# Minibinder against the C-terminal domain of a bacterial AMP-binding enzyme

## Target and site

The target is the C-terminal domain of a bacterial AMP-binding enzyme. In this enzyme family, the small C-terminal domain typically shifts against a larger domain during catalysis.

Target sequence: MFDADGQLIFVDRKKDMIKSGGENVPSVKVEGVILNDSRIANCAVVGLPHPLWSEAVTAFVTPKPGETVTAEEVIAHCRKSLGNYEVPKAVVILEQFPSTATGKIQKNVLRQMYAEYFADHSVHG

The site combines a helix with the strand and loop beside it. The helix supplies N108, V109, L110, Q112, M113, Y114, A115 and E116. The strand supplies V92 and I93, and the loop runs from L94 to S99. The surface is mixed: M113, V109, L110 and L94 are greasy, Q112, N108 and Q96 are polar, and E95 and E116 are acidic.

The binder is a 63-residue minibinder.

Starting design: PPELLLPFPKGMSKRRKVRMILRALERDGELREEFLRYIRENGFSQAKNAEVYRRVYEELQKQ

Here is the predicted structure of the unmutated complex.
Amino acid sequence: MFDADGQLIFVDRKKDMIKSGGENVPSVKVEGVILNDSRIANCAVVGLPHPLWSEAVTAFVTPKPGETVTAEEVIAHCRKSLGNYEVPKAVVILEQFPSTATGKIQKNVLRQMYAEYFADHSVHG
Amino acid sequence: PPELLLPFPKGMSKRRKVRMILRALERDGELREEFLRYIRENGFSQAKNAEVYRRVYEELQKQ
Repeated sequence: MFDADGQLIFVDRKKDMIKSGGENVPSVKVEGVILNDSRIANCAVVGLPHPLWSEAVTAFVTPKPGETVTAEEVIAHCRKSLGNYEVPKAVVILEQFPSTATGKIQKNVLRQMYAEYFADHSVHG
Repeated sequence: PPELLLPFPKGMSKRRKVRMILRALERDGELREEFLRYIRENGFSQAKNAEVYRRVYEELQKQ
């Protein structure tokens, strides 16, 4: 959330930095790389709890209407431009984002909904 | 009105959607109150997720 001067609220700014395996990953850097793919309408990158990395870089993306995008394609695209620790450990293709009336993506909803993503050993199904 | 459309991949089962929402609402009481307010104001009118939201609401009433 931004105020009228464009300053991030302290809580929002802290949540924009992901600590993965002891490395700091600015979510906006990863988001920028992902959005270079013209098939992607929007994305949100957050840190999710991970048993090995403390937090894992995780990308949530929506494709543009009529487009199809796979998690593997997004990860491969990220590998071309990002360091190994910055590449998402997972990409989730969503039909829509949780958003405010003004269209701002609510990353807290994503974090709470997917908090157990990496702890769930039933990732096969 | 705020969109509390919970983000789901295509094809996720209703049971898994309900579980994910309930776990999220347990973690965050403010999110729980926002969900309840959303249901009071809009009901279960989102046909795609209506049964999921109803199941979640019913489980919350048992608490």

In the starting model, the binder's N-terminal loop (L5 to K10) lay along the target's loop and reached M113, with P7 in a pocket formed by L94, P98, V109, L110 and M113. The binder's first helix ran beside the target's helix, where R23 and R27 both formed salt bridges with E116. L31, at the start of the second helix, touched Q112, and K48, in a later loop, paired with E95.

Nothing here was measured: the structures are models, and each verdict on binding is a computed judgement drawn from how a structure prediction model rated the interface. Each trial was compared with the template, meaning the best design up to that point.

## Trial 1: R to M at position 23

This mutation replaced a charged residue on the binder's first helix with a greasy one. The variant was expected to be a much weaker binder, so the template stayed as it was. R23 had formed a salt bridge with the target's E116. The model gave no reliable placement for the variant, so M23's contacts cannot be read. Methionine has no charge to offer a glutamate, which probably contributed.

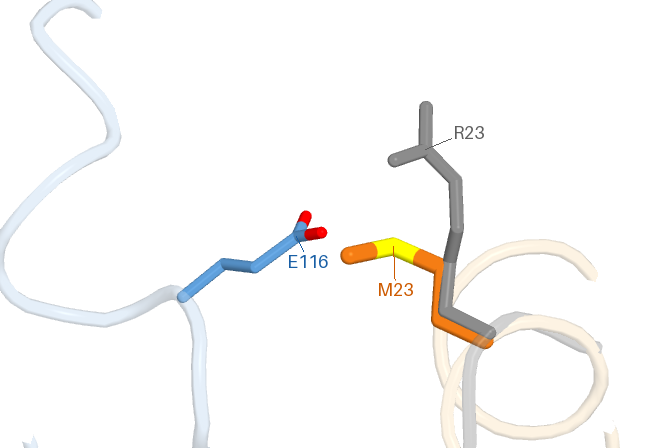
R23M, with the old side chain in gray, the new one in orange and the target's E116 in blue, the variant laid onto the earlier pose. Each close-up shows one of several predicted models, with close polar atoms joined by dashes; the text goes by what most predictions agree on, which may be fewer bonds.

## Trial 2: R to A at position 27 and L to T at position 31

Two mutations were made together, one late in the first helix and one at the start of the second. The pair was expected to make a much weaker binder, and the template was kept. R27 had packed against A115 and E116 and formed a salt bridge with E116, while L31 had rested on Q112. No trustworthy pose came back. Both new side chains are smaller, and alanine also gives up the charge, but this trial cannot divide the blame between them.

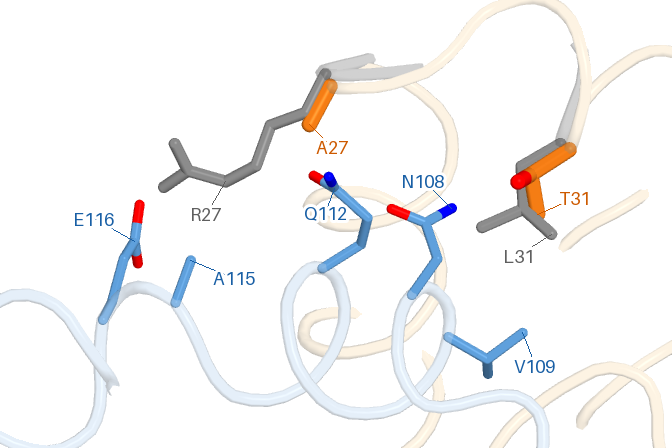
R27A and L31T near the target's N108, V109, Q112, A115 and E116, the variant laid onto the earlier pose.

## Trial 3: L to K at position 31

Here position 31 changed alone, from a greasy side chain to a long, positively charged one. The result was expected to be a much weaker binder, and the template did not change. L31 had packed on the target's Q112, and the variant's pose was too uncertain to show what K31 did instead. A likely reason is that a charged lysine is a poor substitute for leucine's greasy contact.

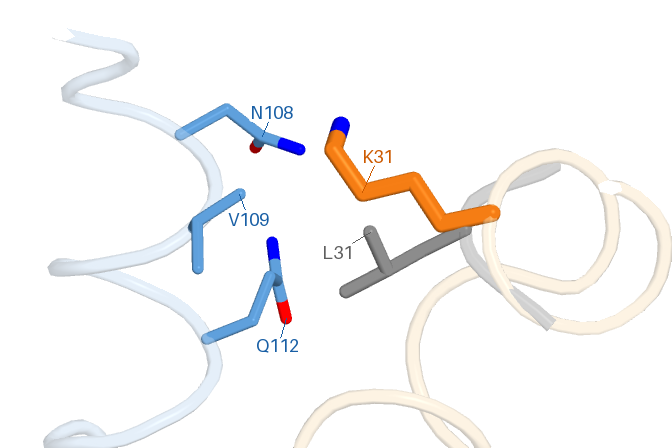
L31K near the target's N108, V109 and Q112, the variant laid onto the earlier pose.

## Trial 4: P to A at position 9

This mutation was in the binder's N-terminal loop. The variant was expected to be a stronger binder and became the template. P9 had packed on the target's L94. A9 gave up that contact, but its backbone formed a hydrogen bond to Y114. Nearby, L5 gained a backbone hydrogen bond to S99, and K10 gained a backbone-to-backbone one with I93. Proline is rigid, so alanine may have let the loop settle more closely against the target.

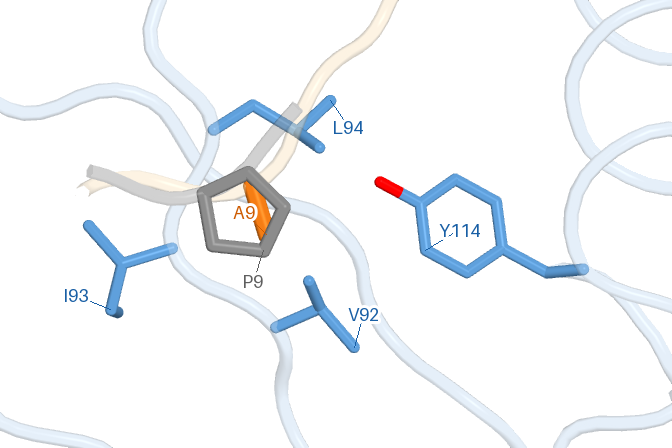
P9A near the target's V92, I93, L94 and Y114.

## Trial 5: L to F at position 25 and N to Y at position 49

One mutation was in the first helix and the other in a loop near the binder's C-terminal end. Together they were expected to give a stronger binder, and both were carried into the template. Position 25 had no steady target contact before or after. N49 had none either, but Y49 formed hydrogen bonds to E95 and Q96 and packed on Q96. Backbone hydrogen bonds from E3 and L5 to S99 were lost. Tyrosine's combination of a ring and a hydroxyl plausibly suits this polar patch, though the trial does not separate its effect from that of F25.

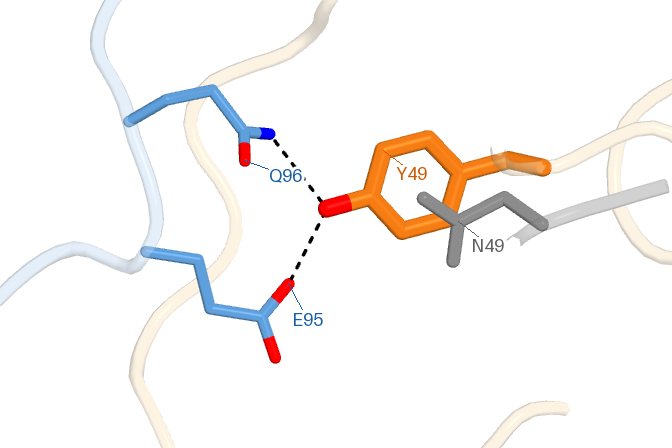
N49Y beside the target's E95 and Q96.

## Trial 6: Y to M at position 49

Position 49 was then changed by itself, from tyrosine to methionine. The variant was expected to be a much weaker binder, so Y49 stayed in the template. Y49 had made hydrogen bonds to E95 and Q96 and packed on Q96, whereas M49 had no dependable pose to inspect. Methionine is similarly bulky, but its side chain cannot make tyrosine's hydrogen bonds, which probably matters beside two polar target residues.

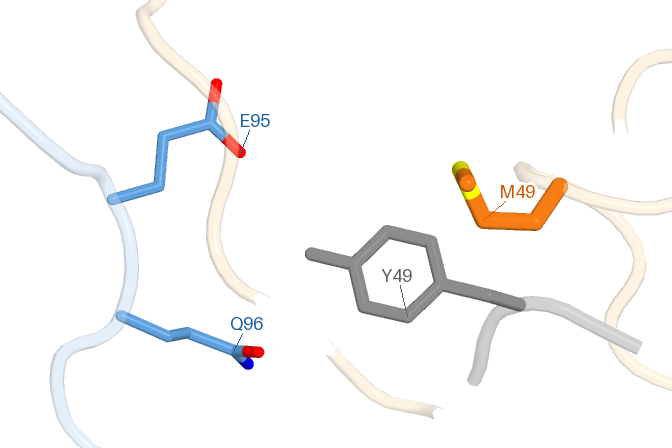
Y49M beside the target's E95 and Q96.

## Trial 7: L to E at position 6 and K to N at position 17

The first mutation was in the N-terminal loop, the second in the first helix. The double variant was expected to be a much weaker binder, and the template was retained. L6 had packed on M113 while its backbone formed a hydrogen bond to Q96; K17 had come only marginally close to E95. The model reached no firm placement for the pair. A charged glutamate is an unlikely partner for greasy M113, but K17N changed too, so the cause remains open.

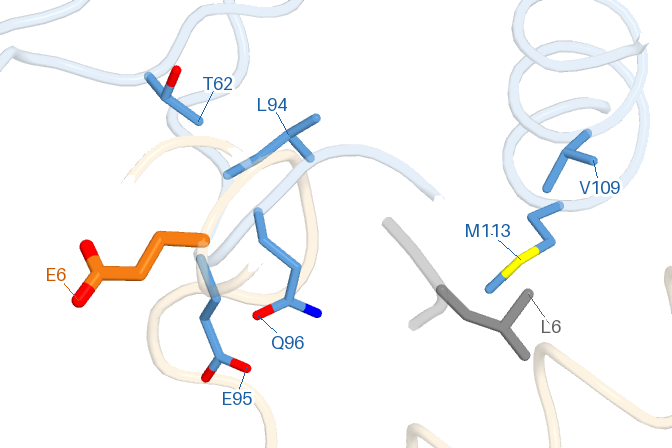
L6E near the target's T62, L94, E95, Q96, V109 and M113, the variant laid onto the earlier pose.

## Trial 8: A to V at position 24 and L to R at position 31

These mutations fell on the two helices where they face the target's helix. The combination was expected to be a much weaker binder, and the template stood. A24 had packed on Q112 and M113, and L31 on V109 and Q112. No pose was firm enough to describe the replacements. Valine adds bulk and arginine adds charge, either of which could have disturbed the fit, but the trial does not say which did.

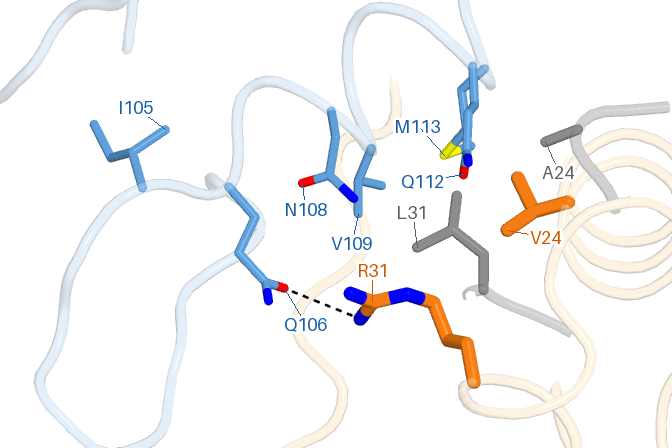
L31R and A24V near the target's I105, Q106, N108, V109, Q112 and M113.

## Trial 9: L to F at position 4

This mutation sat near the start of the N-terminal loop. The variant was expected to be a stronger binder, and F4 joined the template. Position 4 had no steady contact with the target in either version. The one recorded gain was elsewhere, where the binder's I21 came to pack on M113. The larger aromatic ring may have steadied the binder itself, but the contacts do not establish that.

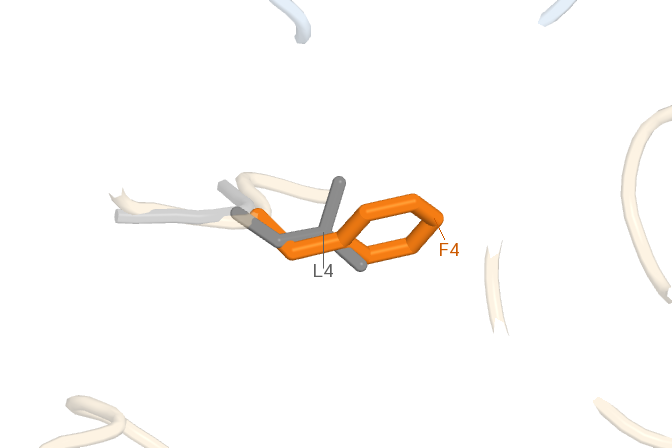
L4F, at a position with no target residue close enough to draw.

## Trial 10: L to G at position 6

Position 6 lost its whole side chain in this trial. The variant was expected to be a much weaker binder, and L6 was kept. L6 had packed on M113 and formed a backbone hydrogen bond to Q96; G6 did no more than graze Q96. L5 also came off Q96, P7 lost its packing on Y114, and Y49 lost its hydrogen bond to Q96. Glycine has no side chain to fill the space against M113, which probably loosened the loop.

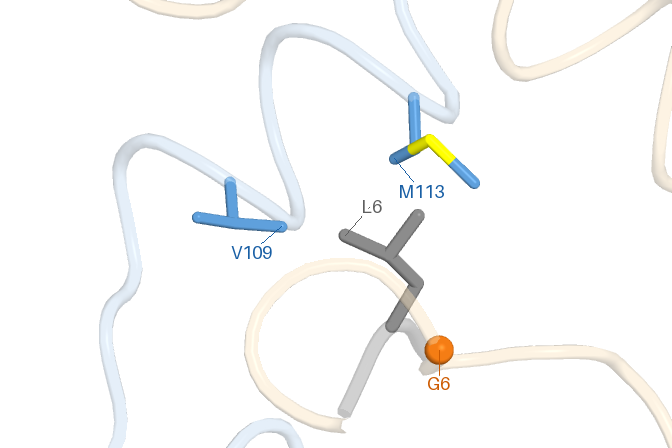
L6G near the target's V109 and M113.

## Trial 11: A to V at position 24

This time position 24 was changed alone. The variant was expected to be a much weaker binder, and A24 remained in the template. V24 still packed on Q112 and M113, as A24 had, and D28 gained a hydrogen bond to Q112. However, P7 lost Y114, I21 lost M113, and R27's side chain lost its hydrogen bond to the backbone of Q112. The extra bulk of valine may have pushed the neighbors out of place.

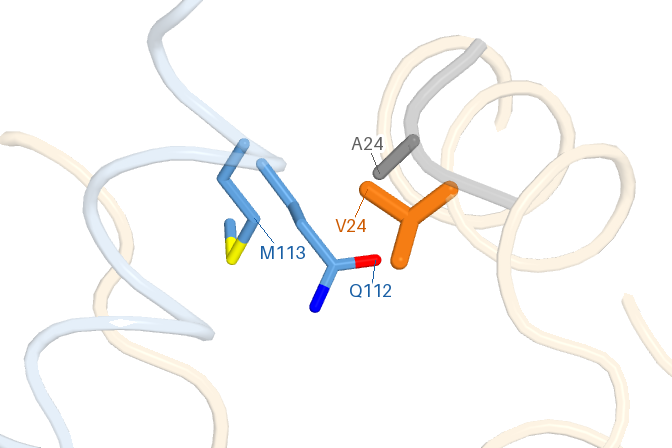
A24V against the target's Q112 and M113.

## Trial 12: R to E at position 16 and L to S at position 31

Both mutations were on the binder's helices. The pair was expected to be a much weaker binder, so neither was carried forward. R16 had no steady target contact, and neither did E16. L31 had only brushed V109, and S31 touched nothing steadily. The visible losses were elsewhere: F8 left M113, A24 left Q112, and D28 lost its hydrogen bond to N108. The direct contacts do not explain so large a drop, and the two mutations cannot be separated.

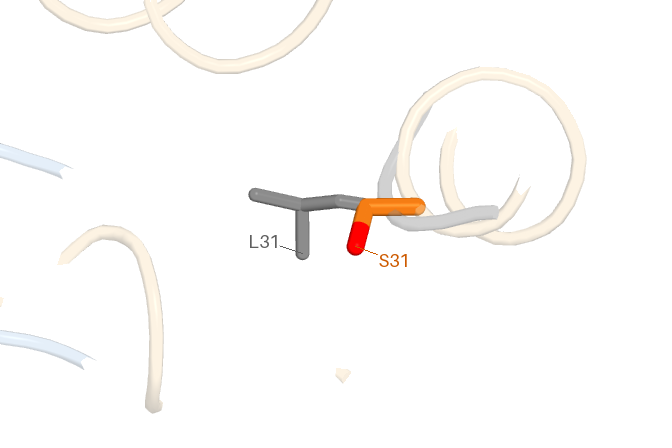
L31S, the old binder laid onto the new pose, with no target residue close enough to draw.

## Trial 13: M to R at position 12

This mutation placed a positive charge in the loop before the first helix. The variant was expected to be a much weaker binder, and M12 was kept. M12 had made only slight contact with the target's Y114, and R12 had no credible pose. So little contact was at stake that the interface does not explain the result.

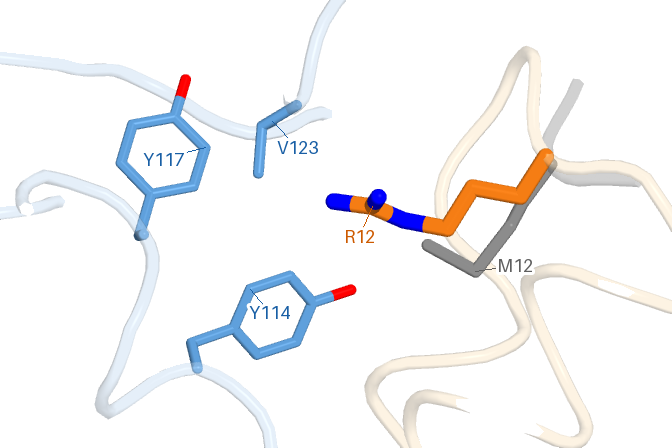
M12R near the target's Y114, Y117 and V123, the variant laid onto the earlier pose.

## Trial 14: P to I at position 7

Position 7 sat at the center of the N-terminal loop's contact. The variant was expected to be a weaker binder, though not drastically so, and P7 stayed. I7 kept the backbone hydrogen bond to Y114 and the packing on P98, V109, L110, M113 and Y114; it lost L94 and gained I105. Around it, L5 came off Q96, and L6 lost both its backbone hydrogen bond to Q96 and its packing on M113. Isoleucine is greasy enough for the pocket, but its different shape may have shifted the loop.

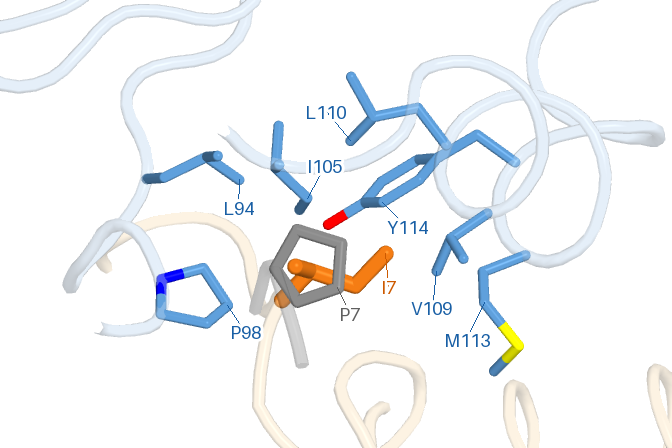
P7I among the target's L94, P98, I105, V109, L110, M113 and Y114.

## Trial 15: R to A at position 27

Position 27 was now shortened to alanine without a second mutation. The variant was expected to be a much weaker binder, and R27 was retained. R27 had formed a salt bridge with E116, packed on A115 and E116, and made a side-chain hydrogen bond to the backbone of Q112. A27 only skimmed Q112. R23 picked up a salt bridge with D120, but P7 lost Y114 and I21 lost M113. Alanine is too short and uncharged to replace what arginine did.

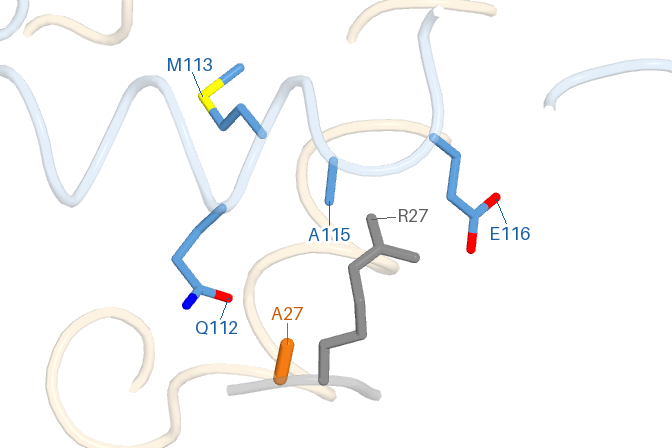
R27A near the target's Q112, M113, A115 and E116.

## Trial 16: F to V at position 8

This mutation exchanged an aromatic side chain in the N-terminal loop for a smaller one. The variant was expected to be a weaker binder, by a clear but not extreme margin, and the template kept F8. The backbone-to-backbone hydrogen bond with E95 survived. F8 had packed on M113, whereas V8 packed on E95 instead. The smaller side chain probably gave up useful greasy contact.

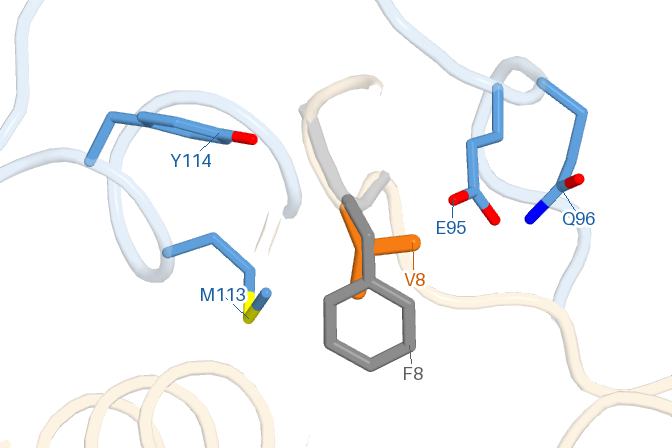
F8V near the target's E95, Q96, M113 and Y114.

## Trial 17: R to K at position 27

Position 27 kept its positive charge but lost arginine's larger head group. The variant was expected to be a much weaker binder, and R27 stayed in place. K27 barely reached Q112, without the salt bridge to E116, the packing on A115 and E116, or the hydrogen bond to the backbone of Q112. I21 also left M113, A24 left Q112, and D28 lost N108. Charge alone was apparently not enough here.

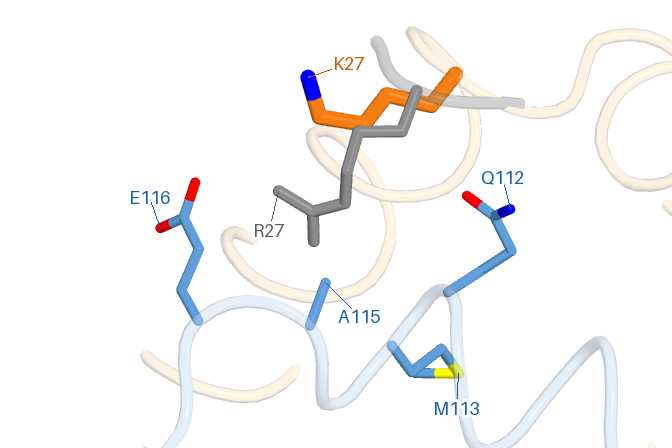
R27K near the target's Q112, M113, A115 and E116.

## Final design

The best design was the template after trial 9, carrying L4F, P9A, L25F and N49Y. It was expected to be a much stronger binder than the starting design, and its interface was modelled with confidence.

Final design: PPEFLLPFAKGMSKRRKVRMILRAFERDGELREEFLRYIRENGFSQAKYAEVYRRVYEELQKQ

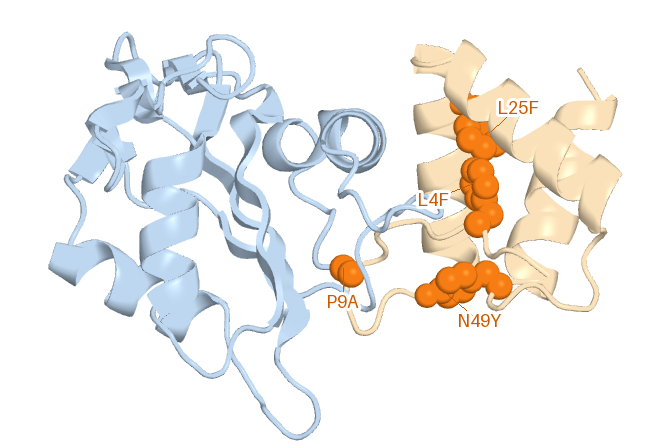
The whole final complex, with the target in pale blue, the binder in pale orange and the side chains that differ from the start as orange spheres.

## What this target wants from a binder

The predictions favor a binder that sets a snug, mostly greasy loop against M113 and anchors a helix to E116. In the loop, position 6 needs leucine: glycine alone was costly, and glutamate failed alongside another mutation. Position 7 favored proline over isoleucine, and position 8 favored phenylalanine over valine. Position 9 favored alanine over proline, together with new backbone hydrogen bonds.

On the first helix, arginine was favored at position 27, where neither alanine nor lysine replaced it, and at position 23, where methionine did not. Position 24 favored small alanine, since valine alone was costly even with its own contacts intact. Position 31 favored leucine. Lysine failed there by itself, while threonine, arginine and serine failed only in company, so the case against those three is weaker.

Beside E95 and Q96, position 49 favored tyrosine. Its replacement by methionine isolates that preference, but the gain over asparagine arrived together with L25F. Phenylalanine at position 4 and methionine at position 12 were also favored, for reasons the contacts do not show.

The changes to avoid, on these predictions, are removing the arginines that face E116, hollowing out or charging the greasy loop, and adding bulk where the helices sit close.